Stepwise mutations in a nanobody against a DUF2470 domain-containing protein

The target is a DUF2470 domain-containing protein from Actinomycetes, and the binder is a nanobody.

Target sequence: MNPFTPDVVTAIMRHMNGDHADDCRVICQGLGRQPGATAAAMTGMDAAGMEFEATVDGAPVPVRVPFRATLTERRQVRAEAAWMYRESCALLGVTPRPDAS

Starting nanobody sequence: QVQLQESGGGLVQAGGSLRLSCTTSGLTLSNYELSWFRQAPGEEREFVGAIFGSIGSTDYADSVKGRFTISRDNAKNTFYLQMNSLKTEDTAVYYCAALRLKDWLRLEPKYYWGQGTQVTVSS

Folding the sequences together gives this model.
Amino acid sequence: MNPFTPDVVTAIMRHMNGDHADDCRVICQGLGRQPGATAAAMTGMDAAGMEFEATVDGAPVPVRVPFRATLTERRQVRAEAAWMYRESCALLGVTPRPDAS
Amino acid sequence: QVQLQESGGGLVQAGGSLRLSCTTSGLTLSNYELSWFRQAPGEEREFVGAIFGSIGSTDYADSVKGRFTISRDNAKNTFYLQMNSLKTEDTAVYYCAALRLKDWLRLEPKYYWGQGTQVTVSS
């Protein structure tokens, strides 16, 4: 089974960087272990993890956050990314962004 | 208020084609992940496919790849499931669903659901 096509990866990256750029920063700060990150962008992914470029002290720093399991479907990536954000908030001791109402 | 309503279900012979429509109100389609699910009697609801993003990227379950196509018409607030080469195994109630893209990283995202439309594929 092909885990992800380039089209799917591109769509995920566009979405993460467009609507969830601040969440990318939080993920890099928490699970990505870069608490000094001031910004981040998703740069790629495979079945085992998601790749980012964080800005730390004004310089680019590559960050990889492993998934909890090997993922093969886009819907699994959404669920895992949601967990990565929430877990990173917990690690940082910050309140997650509330659900839109 | 976001609302979704399916239409186009019915009885079709195996090998045939059918197009389902999901008419929406209260949403801008490009801001949502727009999905089709199906549920056969005694089965869990199964993902069929989705379309999302400004350029309309698509994603399909393996069981329907190459046979089903999702499209949308932003001007009509409607998205579609074109089903070709239908099999008896495709018999199910089909549901359309929408997830706001800004809520994509919620742990428990709110999906908006249609009421369902029956598709029956006879041999």
């Amino acid at each position: 089974m092909n885990p992800f096509t380039p089209d799917v990866v591109t769509a995920i990256m566009r979405h993460m960087n467009g609507d969830h750029a601040d969440d990318c920063r939080v993920i890099c700060q928490g699970l990505g272990r870069q608490p000094g990150a001031t910004a981040a962008a998703m740069t790629g992914m495979d079945a085992a993890g998601m790749e980012f470029e964080a800005t730390v002290d004004g310089a680019p720093v590559p960050v990889r956050v492993p998934f909890r399991a090997t993922l093969t479907e886009r819907r699994q990536v959404r669920a895992e990314a949601a967990w990565m954000y929430r877990e990173s908030c917990a690690l940082l001791g910050v309140t997650p962004r509330p659900d839109a109402s | 208020q976001v609302q979704l309503q399916e239409s186009g279900g019915g009885l079709v012979q195996a090998g045939g084609s059918l197009r389902l429509s999901c008419t929406t109100s209260g949403l801008t389609l490009s801001n949502y992940e727009l999905s089709w699910f199906r549920q056969a009697p005694g089965e869990e609801r199964e993902f069929v496919g989705a379309i999302f993003g400004s350029i309309g990227s698509t994603d399909y379950a393996d069981s329907v790849k190459g046979r089903f196509t999702i499209s949308r018409d932003n001007a009509k607030n409607t998205f579609y499931l074109q089903m070709n080469s239908l099999k008896t195994e495709d018999t199910a109630v089909y549901y359309c669903a929408a997830l706001r893209l800004k809520d994509w990283l919620r742990l428990e995202p709110k999906y908006y659901w249609g009421q369902g439309t029956q598709v029956t594929v006879s041999s």

Every structure and every effect on binding described here was computed, not measured in a laboratory; residues are numbered sequentially along each chain.

Step 1. Three mutations were made to the starting nanobody: E33M in CDR1, S57A in CDR2 and R106K in CDR3. E33 formed a salt bridge with the target's R74, while S57 only grazed the target's D7 and A11. R106 lay along the target's C-terminal loop, with a salt bridge to D99 but also two target arginines, R86 and R97, close by. The triple mutant was inferior by the score, so the starting design stayed the current lead. The model gave no reliable placement for the new side chains. One likely factor is that methionine cannot replace the negative charge E33 held against R74, though the three changes were not separated.

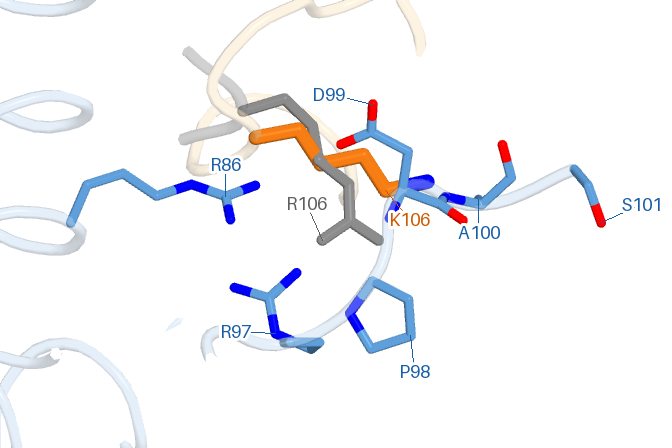
Close-up of R106K laid onto the earlier design's pose, with the old side chain in gray, the new one in orange and target residues, including R86, R97 and D99, in blue. The close-ups each come from a single predicted structure, whose polar contacts are dashed; the discussion ignores those that don't recur across predictions.

Step 2. The next mutations were D59S in CDR2, with R100P and K102G in CDR3. D59 formed a salt bridge with the target's R74. R100 lightly touched the target's A100 and S101, and K102 did the same with D19 and H20. This combination was predicted to impair binding, and the lead did not change. No trustworthy contacts could be read for the mutant. Serine carries no charge to offer R74, which may have contributed, but proline and glycine also alter how a loop backbone behaves, so the blame cannot be divided.

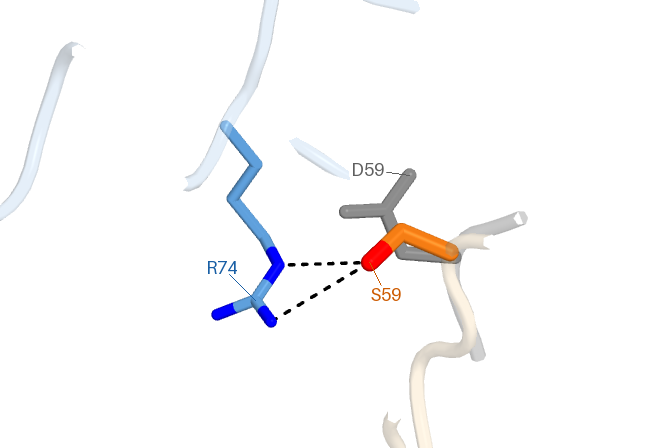
Close-up of D59S beside the target's R74.

Step 3. Here F52I in CDR2 was combined with D103E and L105I in CDR3. F52 packed against the target's A11 and R74, and D103 made slight contact with A100. L105 was buried among the target's M16, H20, D23, A81 and A82. By the score the variant was inferior, and the starting design was kept. Its modelled interface was too uncertain to interpret. Isoleucine lacks the flat aromatic ring that phenylalanine sets against R74, a plausible part of the loss, but the other two mutations may have mattered as much.

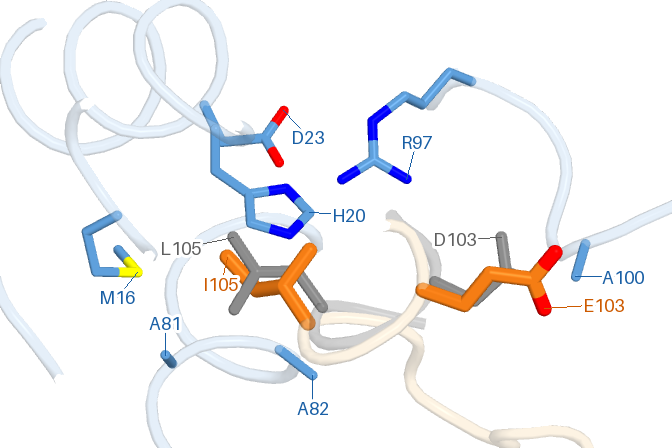
Close-up of L105I and D103E, with target residues including M16, H20, D23 and A100.

Step 4. Two neighbors in CDR3 were changed together: L105Y and R106W. L105 filled the hydrophobic site between the target's M16, H20, D23, A81 and A82, and R106 still held its salt bridge to D99. Binding was predicted to be impaired, leaving the lead as it was. Neither new side chain could be placed with confidence. Two large aromatic groups side by side may be too bulky for a site lined partly by small alanines, though the pair was not tested apart.

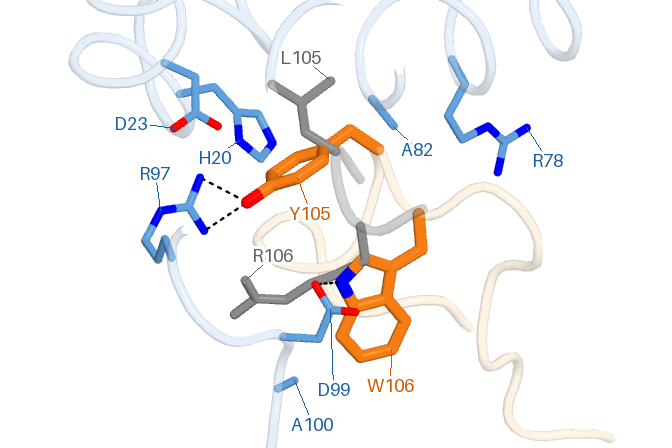
Close-up of L105Y and R106W, with target residues including H20, D23, A82 and D99.

Step 5. D59E in CDR2 was paired with K102Y in CDR3. D59 was salt-bridged to the target's R74, and K102 had only light contact with D19 and H20. The double mutant turned out inferior by the score and was not carried forward. With no dependable pose, the cause stays open. Glutamate keeps the negative charge of D59, so charge alone does not explain the result; its extra length or the tyrosine may be responsible.

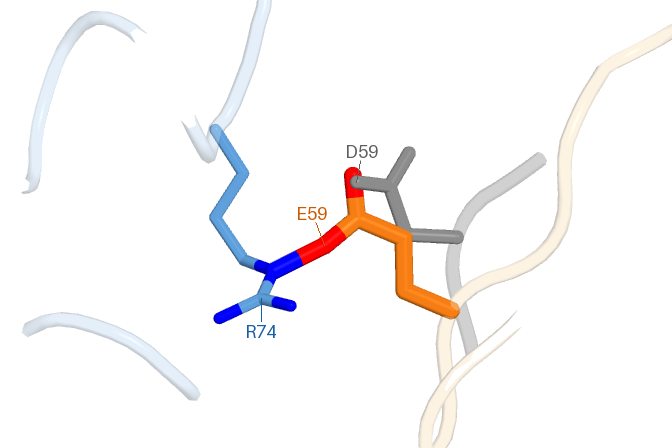
Close-up of D59E beside the target's R74.

Step 6. A single mutation, S54D, was made in CDR2, where S54 had no steady contact with the target. It was predicted to improve binding, and the S54D design became the current lead. D54 formed a hydrogen bond to the target's H15 and a salt bridge with R74. Nearby contacts shifted: E33 and D59 gave up their salt bridges with R74, while D59 turned to E73 and the backbone of R75, and I55 packed on V8. The likely reason is simple charge pairing, an acid placed beside a basic stretch of the target.

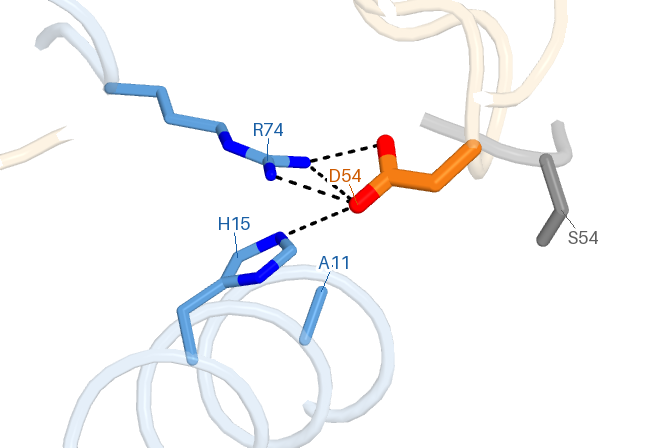
Close-up of S54D, with the old binder laid onto the new pose, near the target's A11, H15 and R74.

Step 7. F52H was made alone in CDR2. In the current lead, F52 packed across two target arginines, R74 and R75. The mutant was far inferior by the score, and the lead was retained. The model no longer settled on a clear arrangement at this position. Histidine is aromatic too, but it is smaller, more polar and able to carry a positive charge, which probably suits a pair of arginines poorly.

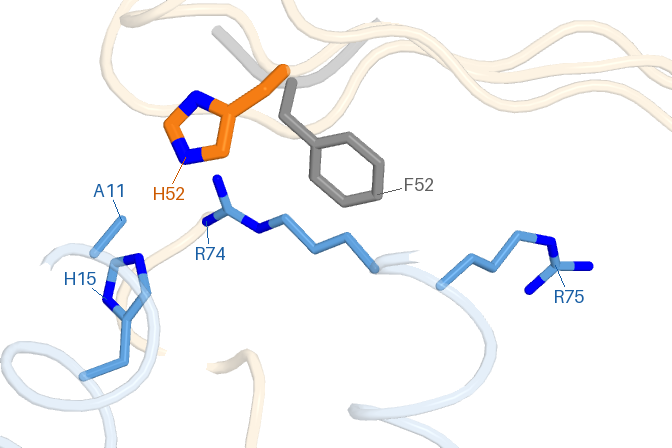
Close-up of F52H laid onto the earlier design's pose, near the target's A11, H15, R74 and R75.

Step 8. K102L and L107A were introduced together in CDR3. The backbone of K102 was hydrogen-bonded to the target's H20. L107 packed on R86, and its backbone was hydrogen-bonded to D99. Together the two were predicted to improve binding, and the double mutant took over as the current lead. L102 kept the backbone bond to H20 and packed on D19; A107 still packed on R86 but lost the bond to D99, and L99 now reached R78. These mixed changes do not show which mutation helped, though they suggest that a large side chain at 107 is not required.

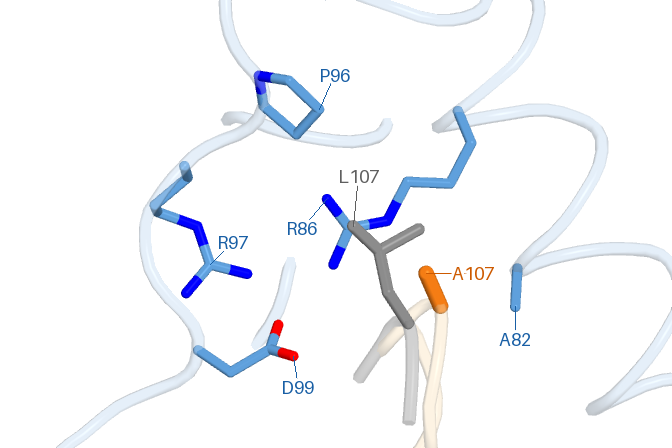
Close-up of L107A, with target residues including A82, R86, R97 and D99.

Step 9. Three CDR3 mutations followed: L99I, L102I and R106L. L99 packed on the target's R78, L102 on D19, and R106 on D99, with a side-chain hydrogen bond to the backbone of A100. The triple mutant was predicted to impair binding severely, so the lead from step 8 stood. Its contacts could not be modelled reliably. Isoleucine is as greasy as leucine but branches closer to the backbone, so shape may matter at 99 or 102; nothing here separates that from the change at 106.

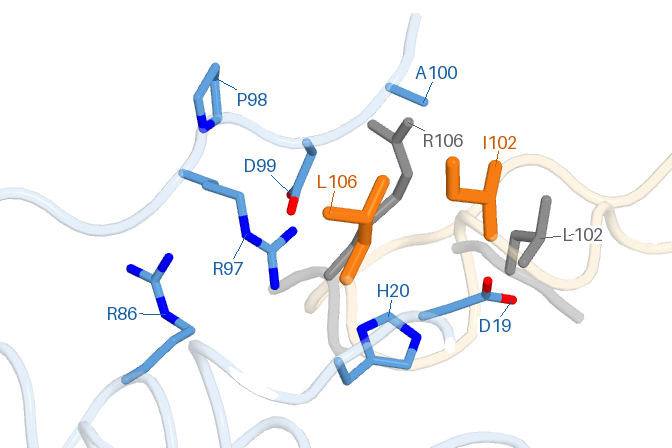
Close-up of R106L and L102I, with target residues including D19, H20, D99 and A100.

Step 10. D103N and W104Q changed adjacent CDR3 residues. D103 barely met the target's A100, whereas W104 packed on I12, M16, V77 and R78. The score hardly moved, and the lead was left in place. N103 packed on D99 and hydrogen-bonded to the backbone of A100, while Q104 kept only R78. R106 swung to a salt bridge with D23, losing its own bond to A100. New polar contacts may have offset the lost tryptophan packing.

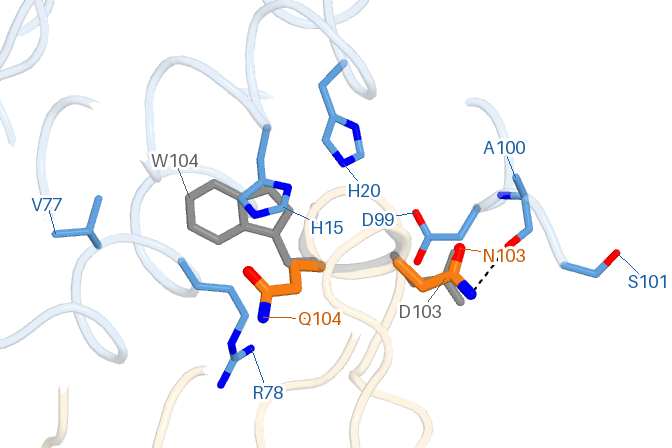
Close-up of W104Q and D103N, with target residues including H15, H20, R78, D99 and A100.

Step 11. D54Y in CDR2 was joined with R106W in CDR3. D54 held the hydrogen bond to the target's H15 and the salt bridge with R74; R106 packed on D99 and bonded to the backbone of A100. This pair was far inferior by the score and was dropped. No convincing pose emerged. Tyrosine cannot supply the negative charge that D54 set against R74, a probable contributor, with the tryptophan's share unknown.

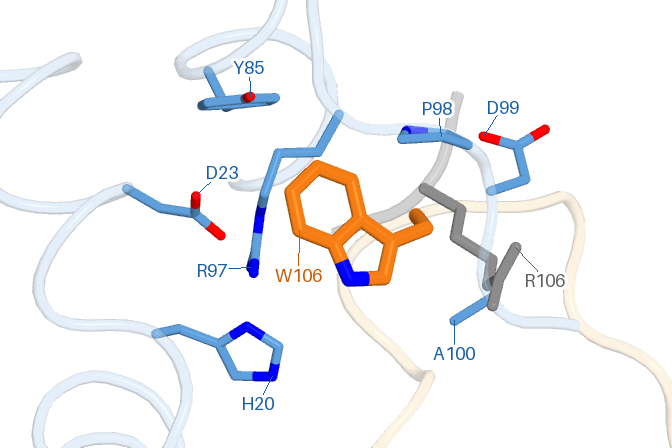
Close-up of R106W, with target residues including D23, Y85, R97 and D99.

Step 12. L102K, W104Q and R106I were combined in CDR3, the first restoring the starting residue. L102 packed on the target's D19, W104 on I12, M16, V77 and R78, and R106 on D99. The combination was predicted to improve binding and became the current lead. K102 kept its predecessor's contacts, Q104 packed on H15 with a backbone hydrogen bond to H20, and I106 stayed against D99. L105 gained a backbone hydrogen bond to R97. Removing a positive charge at 106 from an arginine-rich edge of the target may have helped, but the three mutations cannot be ranked.

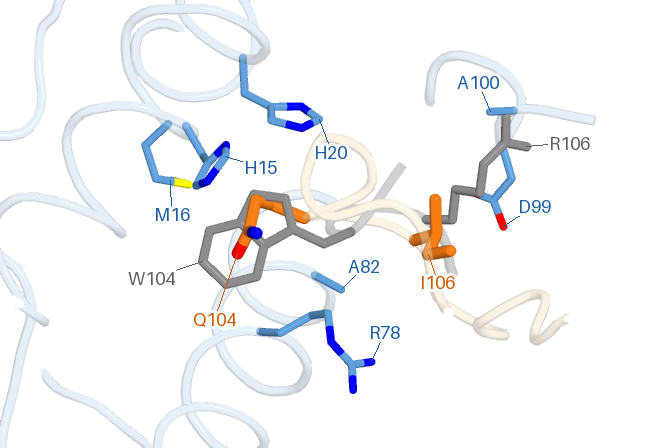
Close-up of W104Q and R106I, with target residues including H15, H20, R78, D99 and A100.

Step 13. F52L in CDR2 accompanied R100G and L105M in CDR3. F52 packed on the target's R74 and R75, R100 brushed S101, and L105 sat among M16, H20, D23, A81, A82 and Y85. Binding was predicted to be much impaired, and the lead from step 12 remained. The model did not define the altered contacts. Leucine at 52 lacks an aromatic ring to lay against the arginines, which may account for part of the drop.

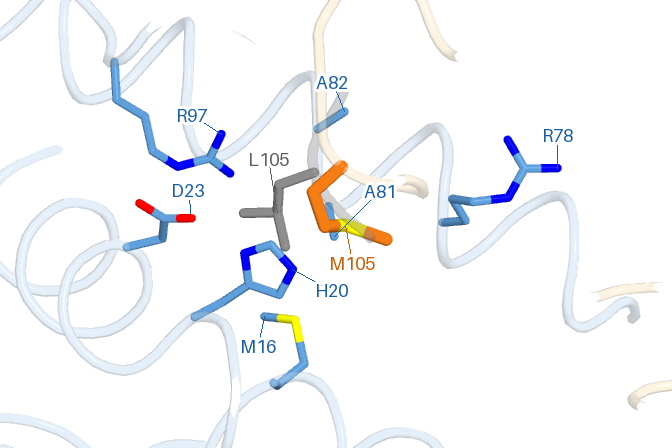
Close-up of L105M laid onto the earlier design's pose, with target residues including M16, H20, D23, A81 and A82.

Step 14. L101Q was tested alone in CDR3, where L101 packed on the target's H15. It made essentially no difference by the score and was not adopted. Q101 still packed on H15, although E33 lost a salt bridge with R75. Glutamine is about as long as leucine, which probably let it preserve the contact.

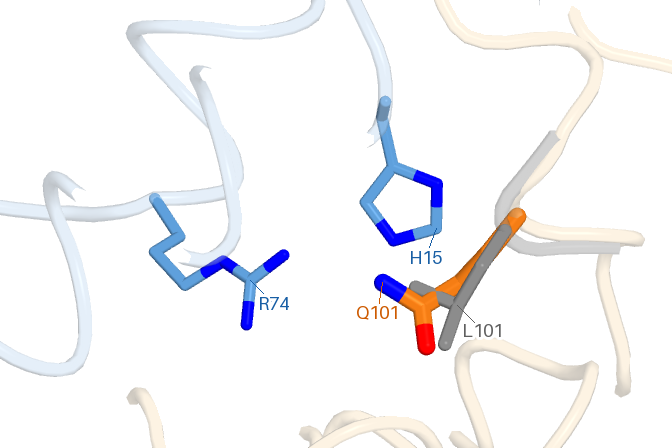
Close-up of L101Q near the target's H15 and R74.

Step 15. I106Q was the only mutation, at the CDR3 position where I106 packed on the target's D99. The mutant was superior by the score and became the current lead. Q106 kept that packing and added a side-chain hydrogen bond to the backbone of A100. R100 now bonded to the backbone of S101, and the backbone of E108 to D99. A polar, uncharged side chain likely suits this exposed loop better than a greasy one.

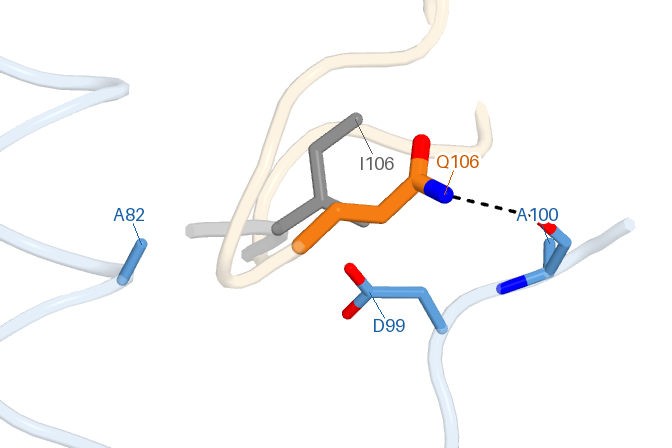
Close-up of I106Q near the target's A82, D99 and A100.

Step 16. K110R was made near the end of CDR3, where K110 lightly touched the target's D99, A100 and S101. Predicted binding was practically unchanged, and the lead stayed. R110 kept faint contact with D99 and A100. Both residues are long and positively charged, which fits the flat result.

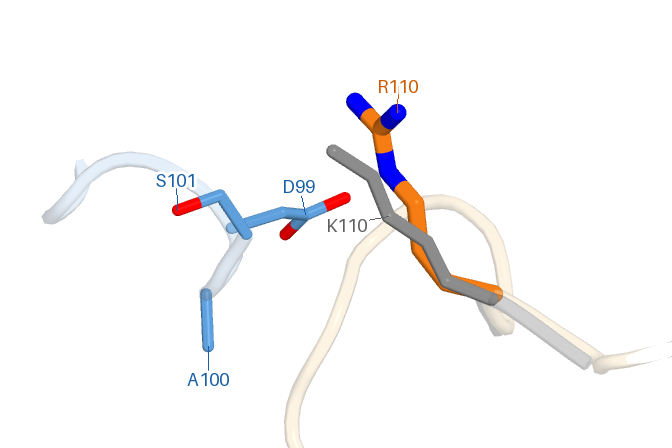
Close-up of K110R near the target's D99, A100 and S101.

Step 17. L101T returned to the CDR3 position facing the target's H15, on which L101 packed. It was far inferior by the score, and the lead from step 15 was kept. No reliable contact with H15 could be modelled. Threonine is shorter than either leucine or glutamine, so it may simply fail to fill the space.

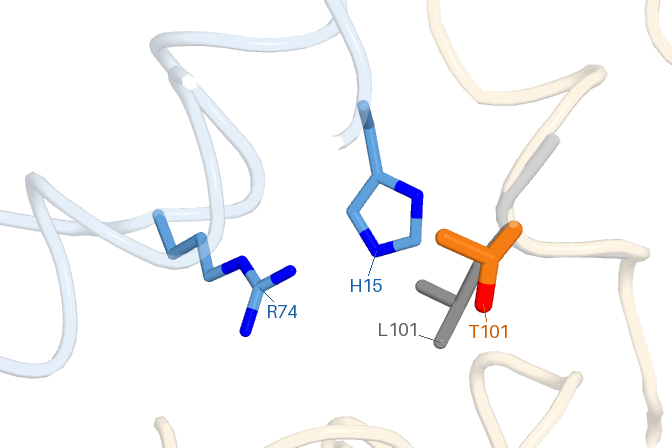
Close-up of L101T laid onto the earlier design's pose, near the target's H15 and R74.

The best design overall was therefore the one from step 15, which differs from the start by S54D, W104Q, R106Q and L107A. It was predicted to bind far better than the starting nanobody.

Best design sequence: QVQLQESGGGLVQAGGSLRLSCTTSGLTLSNYELSWFRQAPGEEREFVGAIFGDIGSTDYADSVKGRFTISRDNAKNTFYLQMNSLKTEDTAVYYCAALRLKDQLQAEPKYYWGQGTQVTVSS

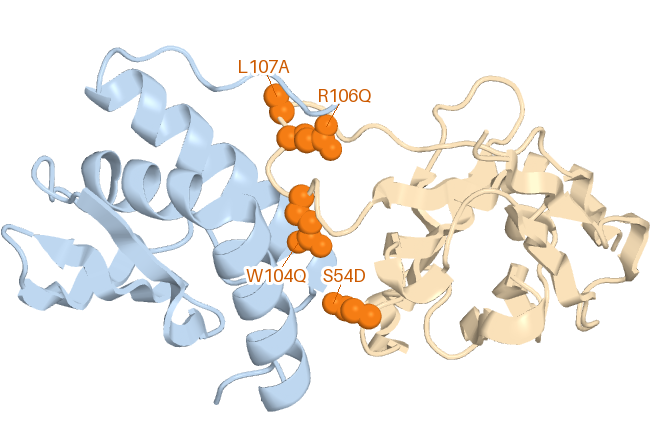
The whole final complex, with the target in pale blue, the binder in pale orange and the side chains that differ from the start as orange spheres.

What this target wants from a binder, as far as the predictions go, is acidic and aromatic groups from CDR1 and CDR2 against its basic helix (R74, R75, R78), and a well-fitted CDR3 over its other helices and C-terminal loop. The clearest evidence comes from mutations made alone. They favor aspartate at 54, facing H15 and R74, and phenylalanine rather than histidine at 52. At 101 they favor a side chain long enough to cover H15: leucine and glutamine scored alike, while threonine did badly. At 106, glutamine was favored over isoleucine beside D99 and A100.

Other lessons are looser because mutations came together. Keeping the acids at 33 and 59 seems prudent, as does keeping leucine at 105, where isoleucine, tyrosine and methionine appeared only in losing combinations. Alanine at 107 and glutamine at 104 were both part of improved designs, so bulk there seems unnecessary. Position 102 accepted lysine or leucine, and 110 accepted lysine or arginine. The predictions advise against losing the acid at 54 or the aromatic ring at 52, and against a short side chain at 101. They also give reason for caution about tryptophan at 106, which failed both times, though never alone.